# Minibinder design against Immunity protein 70

This site on Immunity protein 70 posed a problem of mixed chemistry. Aliphatic and aromatic side chains lay close to acidic and basic ones, so a binder had to cover nonpolar surface while accommodating the charges beside it. The starting design was a helical minibinder of 81 residues. Nothing was measured in the lab: all structures and outcomes came from computer prediction.

Target sequence: MAVGFSVDIFFYEAGHPDFLHSFFSTISYHTEPEGWGTKYPLLMQDLYFKKLNWKDAPEALRNVEEIRGVLNKLSPSEVVWDIENVSKQPPWKDKIPNKITSLANYHMIQGTIFLDLLKHALEKSAEYKVDVIIEKLGR

Starting binder: DDDEDYFMQNPEIRQMVEKILAKKSIARLEEDLAIAKNPRSNYVKRLKKAKGDDAREARLLISYASFLIILIEQALAKKRA

Each candidate was made from, and compared with, the best design up to that point, called the parent sequence. Target residues are marked as such, and all others belong to the binder.

(1) F7L shrank a helix 1 residue that rested on target L137 and G138. The mutation was predicted to weaken binding greatly and was dropped. No reliable binding pose emerged, which suggested that leucine could not replace the broad aromatic ring in this arrangement.

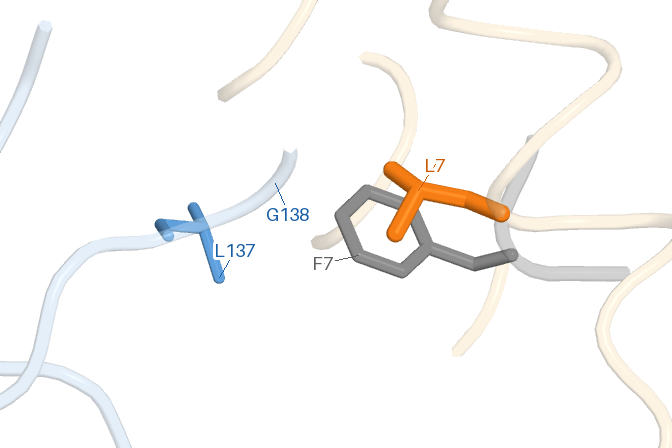
F7L on the parent's pose near target L137 and G138, with the old side chain gray, the new one orange and target residues blue. Here and below, any dashes link polar atoms that lie close in one sampled model; only those that persist from model to model count as bonds in the text.

(2) N42G removed a helix 3 side chain that had no consistent target contact. The candidate came out ahead in the prediction and became the parent sequence. G42 grazed target Q110, and R46 gained a hydrogen bond to that glutamine. Losing the asparagine may have let Q110 sit closer.

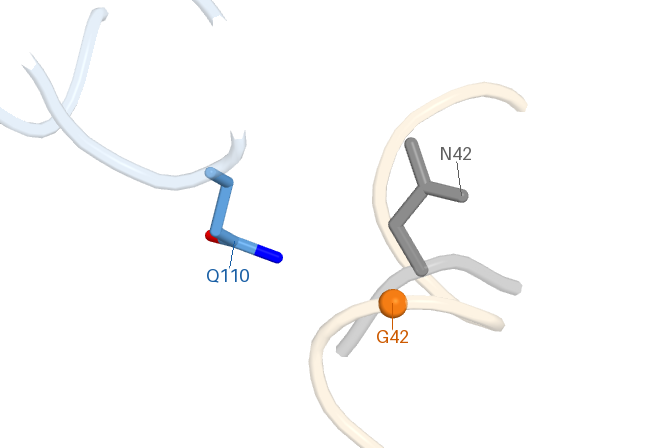
N42G beside target Q110.

(3) L61A shortened a helix 4 leucine that lay against target F11, E13 and L137. A large drop in affinity was predicted, and the leucine stayed. The complex could no longer be modelled with confidence, probably because a methyl group left this largely nonpolar patch unfilled.

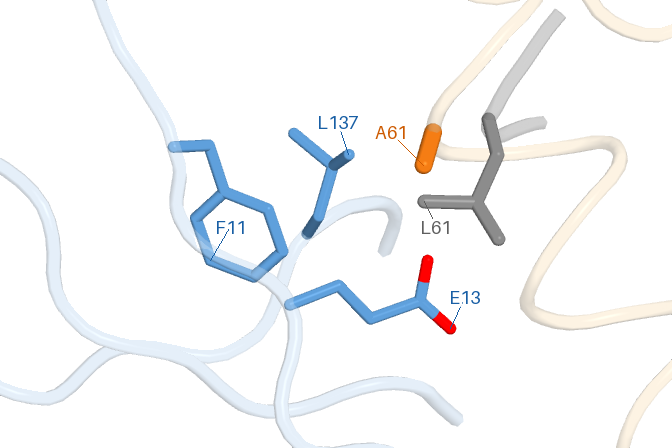
L61A with target F11, E13 and L137.

(4) I13L/D54A changed residues in helices 2 and 4, neither in regular contact with the target. The pair was expected to enhance affinity and was carried forward. The new residues made no lasting contact either, and L21 left target I9, so the contacts did not explain the gain.

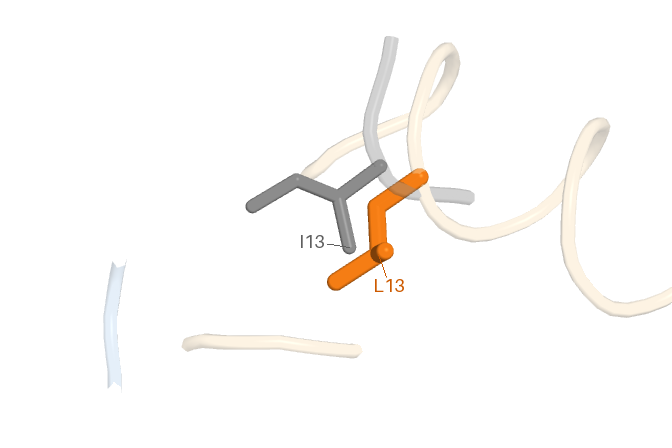
I13L, with no target residue close enough to draw.

(5) R46E reversed the charge of a helix 3 residue that formed a salt bridge with target E13 and a hydrogen bond with target Q110. Predicted binding was about unchanged, and the parent sequence stood. E46 lost both interactions and the binder shifted: F7 left target L137 and G138, while L13 reached target F11 and L137, and E12 met target G138. The new packing may have offset the losses.

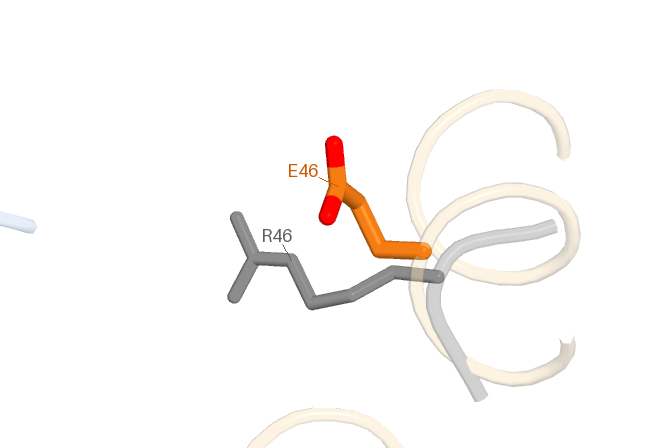
R46E, with the old binder laid onto the new pose and no target residue close enough to draw.

(6) Y6F/E57Q removed a hydroxyl from Y6, which touched target G138, and the charge from E57, which packed against target M1 and hydrogen-bonded to its backbone. This candidate was expected to be a weaker binder and was set aside. Both new residues kept those contacts and L21 regained target I9, leaving no evident cause.

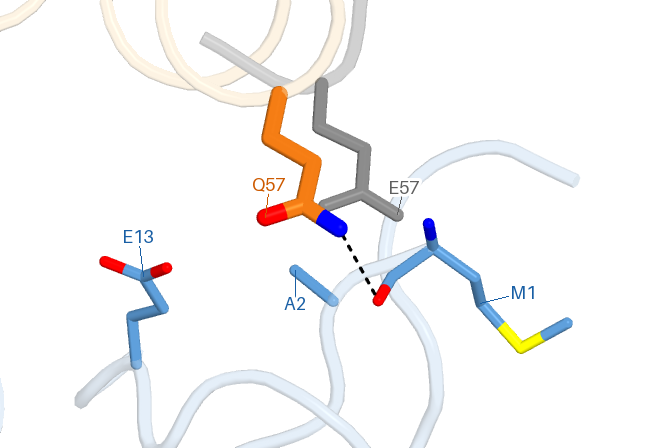
E57Q with target M1, A2 and E13.

(7) N10D put an acid at a loop position with no stable target contact. It came out level in the prediction and was not kept. D10 likewise stayed clear of the target, and a new hydrogen bond from Y6 to the backbone of target R139 brought no apparent benefit.

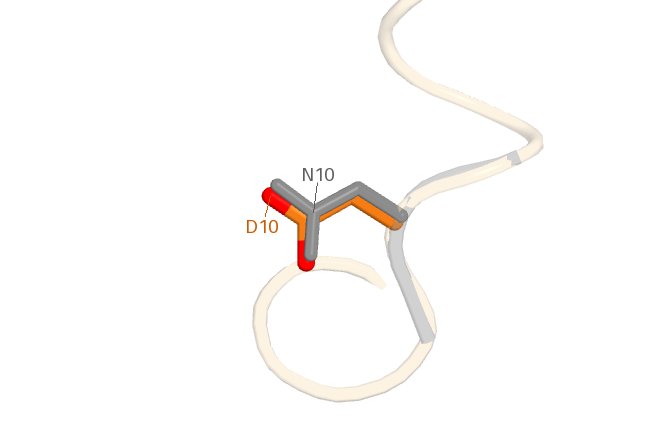
N10D, with no target residue near enough to show.

(8) K51T replaced a loop lysine that did not engage the target. Expected affinity hardly moved, so K51 remained. The threonine made no contact either, as fitted a position outside the interface.

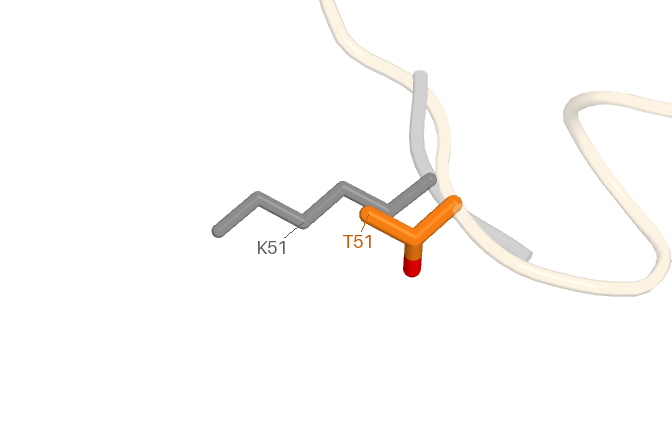
K51T, with no target residue within drawing range.

(9) N10D/R46E combined two earlier mutations, at the unengaged N10 and at R46, the partner of target E13 and Q110. Binding was predicted to be much the same, and the parent sequence was retained. The pose shifted again, with E46 and F7 losing their contacts as L13 and M16 met target F11. D10 formed a salt bridge with target R139 but also approached target E13, so attraction and repulsion may have balanced.

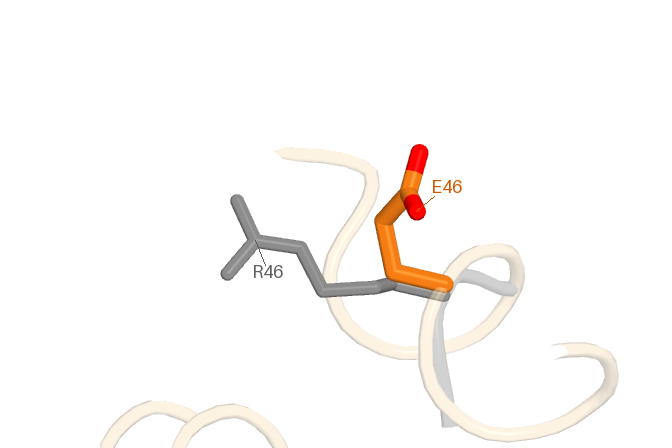
R46E, with the old binder superposed on the new pose and no target residue in drawing range.

(10) N10D/Q15K/I20K/P39Q changed two residues without steady contacts, N10 and Q15, along with I20, which lay on target I9, and P39, which brushed target Q110. The set was predicted to strengthen binding and became the parent sequence. K20 in helix 2 still packed against target I9 and added a hydrogen bond to the backbone of target D8. Q39 lightly touched target F10, F11 and Y12, and R28 gained a salt bridge with target D8. Lysine's carbon chain and charged tip plausibly suited this nonpolar and acidic edge, but no single mutation could be credited.

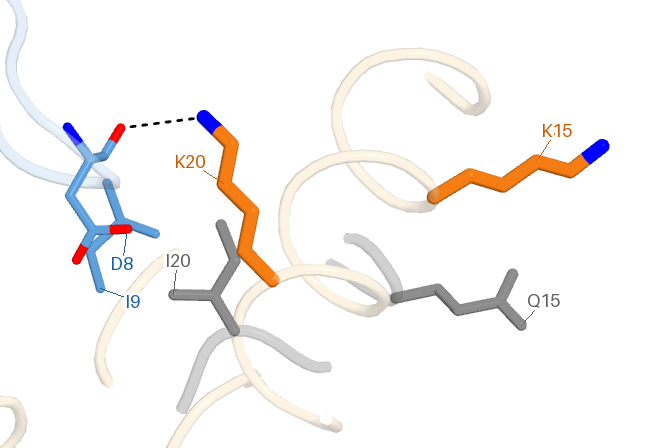
I20K and Q15K, with target D8 and I9.

(11) L68F enlarged a helix 4 residue seated on target I9 and F10. It fell far behind in the prediction and was discarded. No dependable pose was found, perhaps because the rigid ring was too bulky for a space that leucine filled.

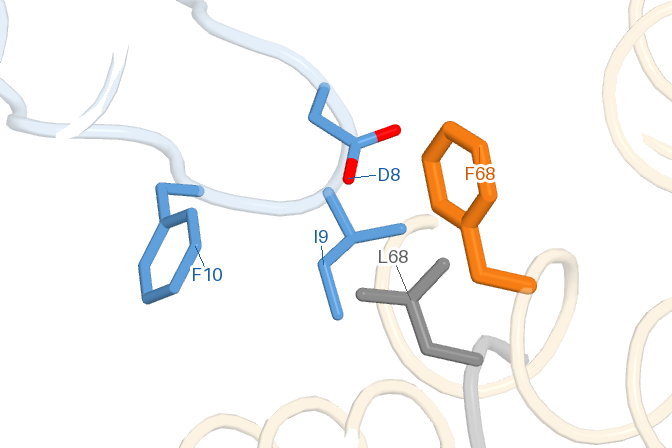
L68F with target D8, I9 and F10.

(12) K24R/I35T/Y43E/Y64H altered the K24 salt bridge to target D8, the I35 packing on target F10 and a faint Y43 contact with target F11. It also replaced Y64, which covered target F11 and L137 and hydrogen-bonded to the backbone of target I9. The candidate was expected to be a much weaker binder and was not adopted. R24 and T35 kept their partners, but H64 retained only target L137, and K20 lost its contacts. E43 hydrogen-bonded to target Q110 while bringing a like charge near target E13. Lost packing and repulsion were both plausible causes, though neither was tested alone.

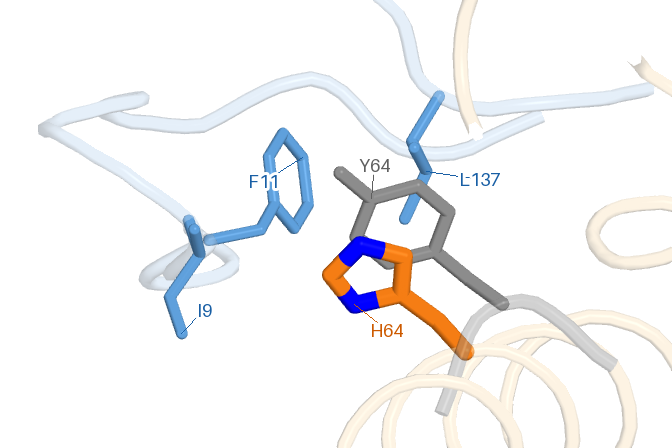
Y64H with target I9, F11 and L137.

(13) K24F/E57W put aromatics in place of K24, the loop residue paired with target D8, and E57, which sat near the like charge of target E13. The pair was expected to reduce affinity and was dropped. F24 only skimmed target D8 and I9, while W57 lay on target M1 and A2. K20 took over the salt bridge but gave up its backbone hydrogen bond. Losing the charge at 24 may have mattered, although the tryptophan could also have been responsible.

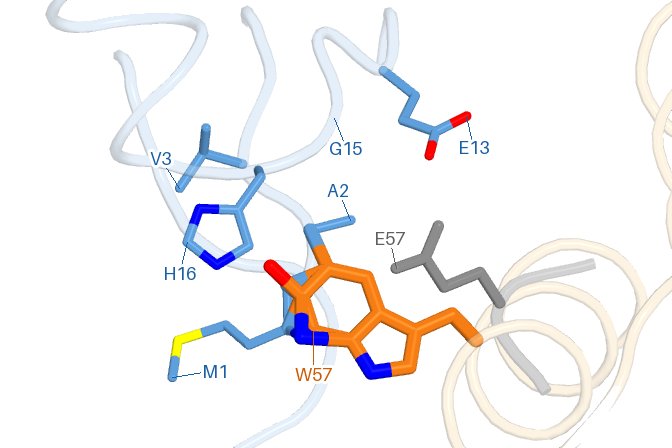
E57W with target M1, A2, V3, E13, G15 and H16.

(14) D32E/L60V lengthened a helix 3 acid lying on target I9 and F10 near target D8, and shortened a helix 4 leucine touching target G138. The prediction put this candidate behind, so neither mutation was kept. E32 lost target I9 while staying near target D8, V60 switched to target L137, and Y6 left target G138. The fit may have worsened at either position.

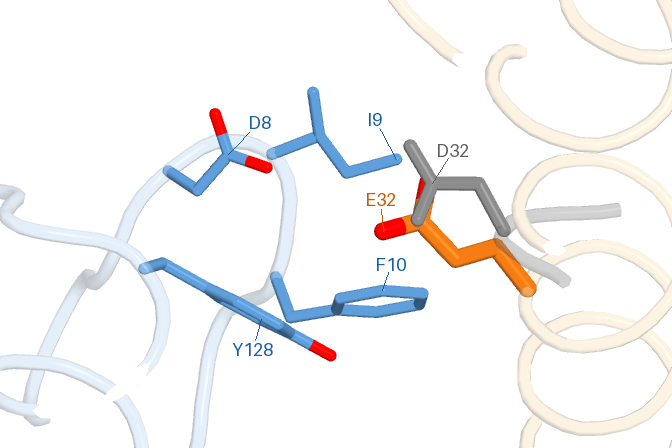
D32E with target D8, I9, F10 and Y128.

(15) E57S removed the acid next to target E13. No real change in affinity was expected, and the parent sequence stood. The serine made only marginal contact with target E13, suggesting that the repulsion had cost little.

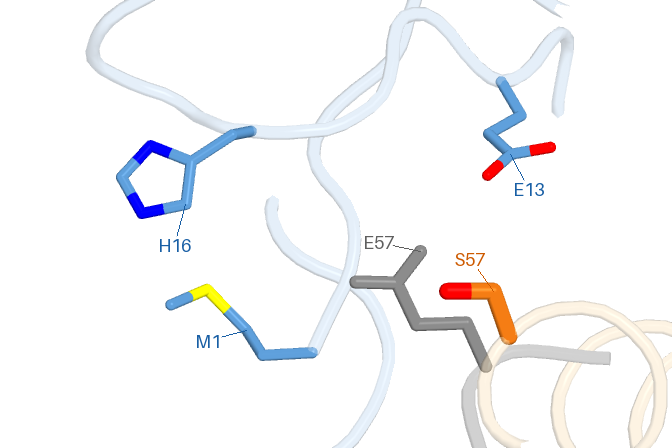
E57S with target M1, E13 and H16.

(16) R28A truncated a helix 3 arginine that paired with target D8 and leaned on target Y128. Binding was predicted to weaken, and R28 stayed. Alanine scarcely reached the tyrosine. E31 gained a salt bridge with target K124 and D32 a hydrogen bond with target Y128, but these apparently did not make up for the long, charged side chain.

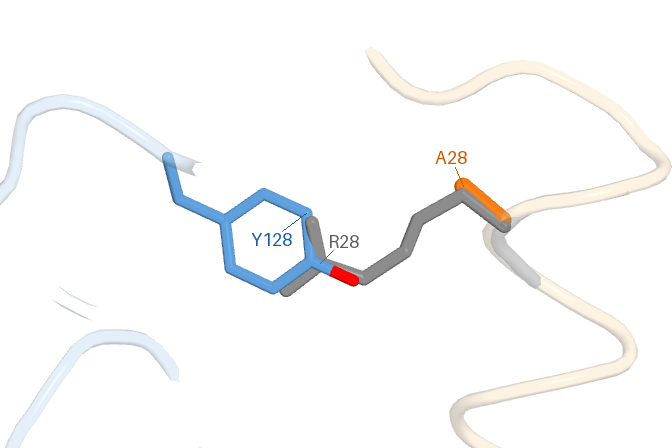
R28A near target Y128, with the old binder laid onto the new pose.

(17) S66A changed a helix 4 residue with no persistent target contact. The candidate tied with the parent sequence in the prediction and was not taken up. Alanine also made no contact, so the hydroxyl seemed unimportant.

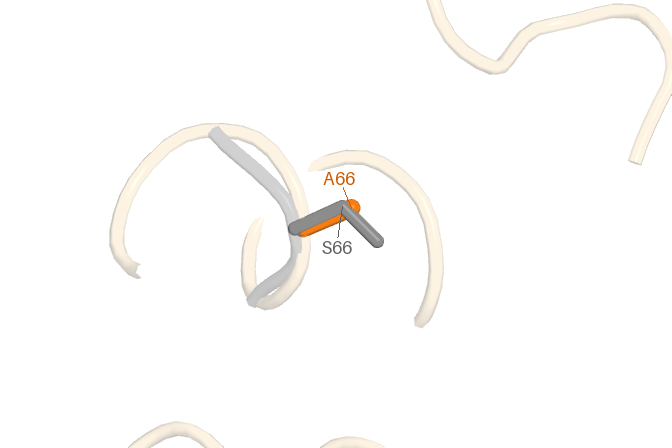
S66A, with no target residue close enough to appear.

(18) R46E was tried on the current parent sequence, where R46 formed a salt bridge with target E13 and packed against target Q110. This time it was expected to enhance affinity, and it was carried forward. E46 stayed on target Q110, L13 reached target G138, and E31 engaged target K124 and Y128, although R28 lost its bridge to target D8. The same mutation had been neutral in candidates 5 and 9, so the benefit probably depended on the mutations added since, rather than on the glutamate alone.

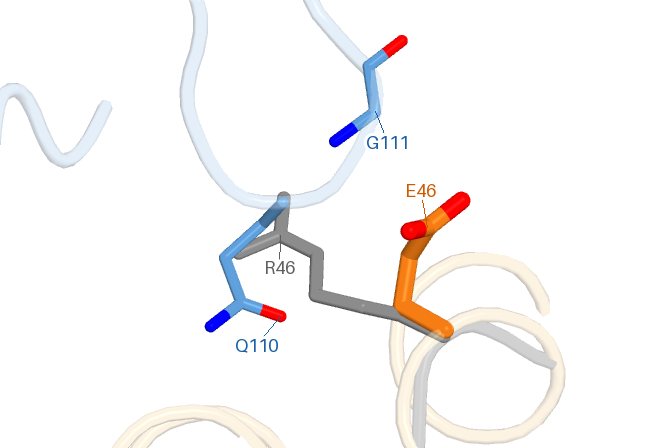
R46E near target Q110 and G111, with the old binder laid onto the new pose.

(19) E31L/D32W replaced two helix 3 acids. E31 paired with target K124 and touched target Y128 near target E127. D32 lay against target I9, F10 and Y128, near target D8, and hydrogen-bonded to the tyrosine. The pair was predicted to weaken binding sharply and was rejected. No credible pose remained. Lost polar interactions or crowding by tryptophan may have outweighed any relief from like charges.

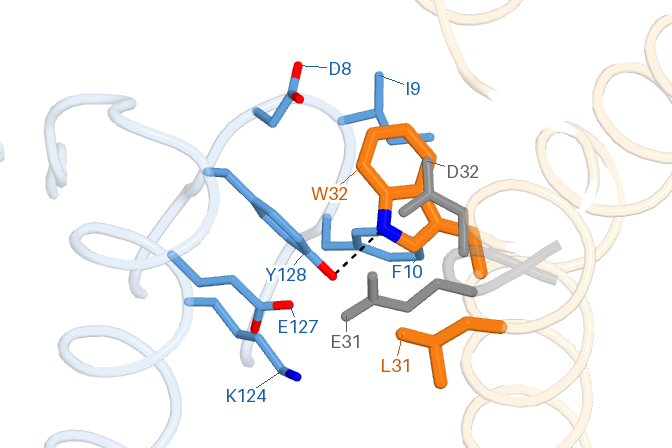
D32W and E31L with target D8, I9, F10, K124, E127 and Y128.

The best design overall was candidate 18, carrying N10D/I13L/Q15K/I20K/P39Q/N42G/R46E/D54A. It had a confidently modelled interface and was expected to be a much stronger binder than the start.

Final binder: DDDEDYFMQDPELRKMVEKKLAKKSIARLEEDLAIAKNQRSGYVKELKKAKGDAAREARLLISYASFLIILIEQALAKKRA

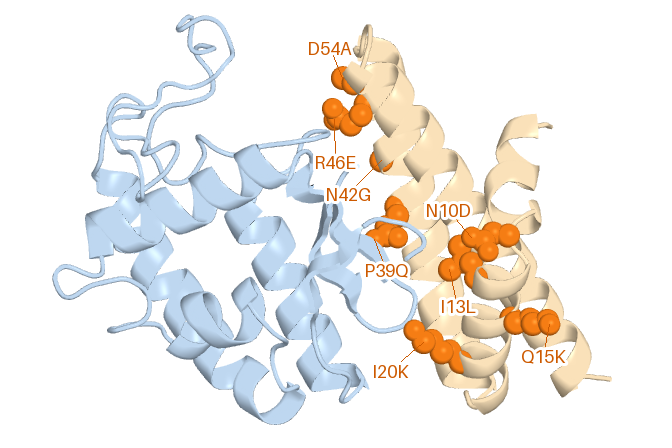
The final complex, with the target pale blue, the binder pale orange and side chains that differ from the start as orange spheres.

The predictions favored closely fitted nonpolar packing on target I9, F10, F11 and L137. The clearest preferences were leucine at 61, leucine rather than phenylalanine at 68, and phenylalanine rather than leucine at 7. I35 and Y64 also covered this surface, with Y64 hydrogen-bonding to the target backbone, but they were changed only as part of a group.

Around that core, the predictions favored long basic side chains, with K20 and K24 at target D8 and R28 against target Y128. They also favored keeping E31 for target K124 and the short D32 for target Y128, although the evidence for all of these except R28 came from combined mutations. Near target Q110, glycine was preferred at 42, and glutamate at 46 only in the later background. The main things to avoid were shrinking the nonpolar anchors, adding bulk against target I9 and F10, and removing acids merely because they lay near like charges.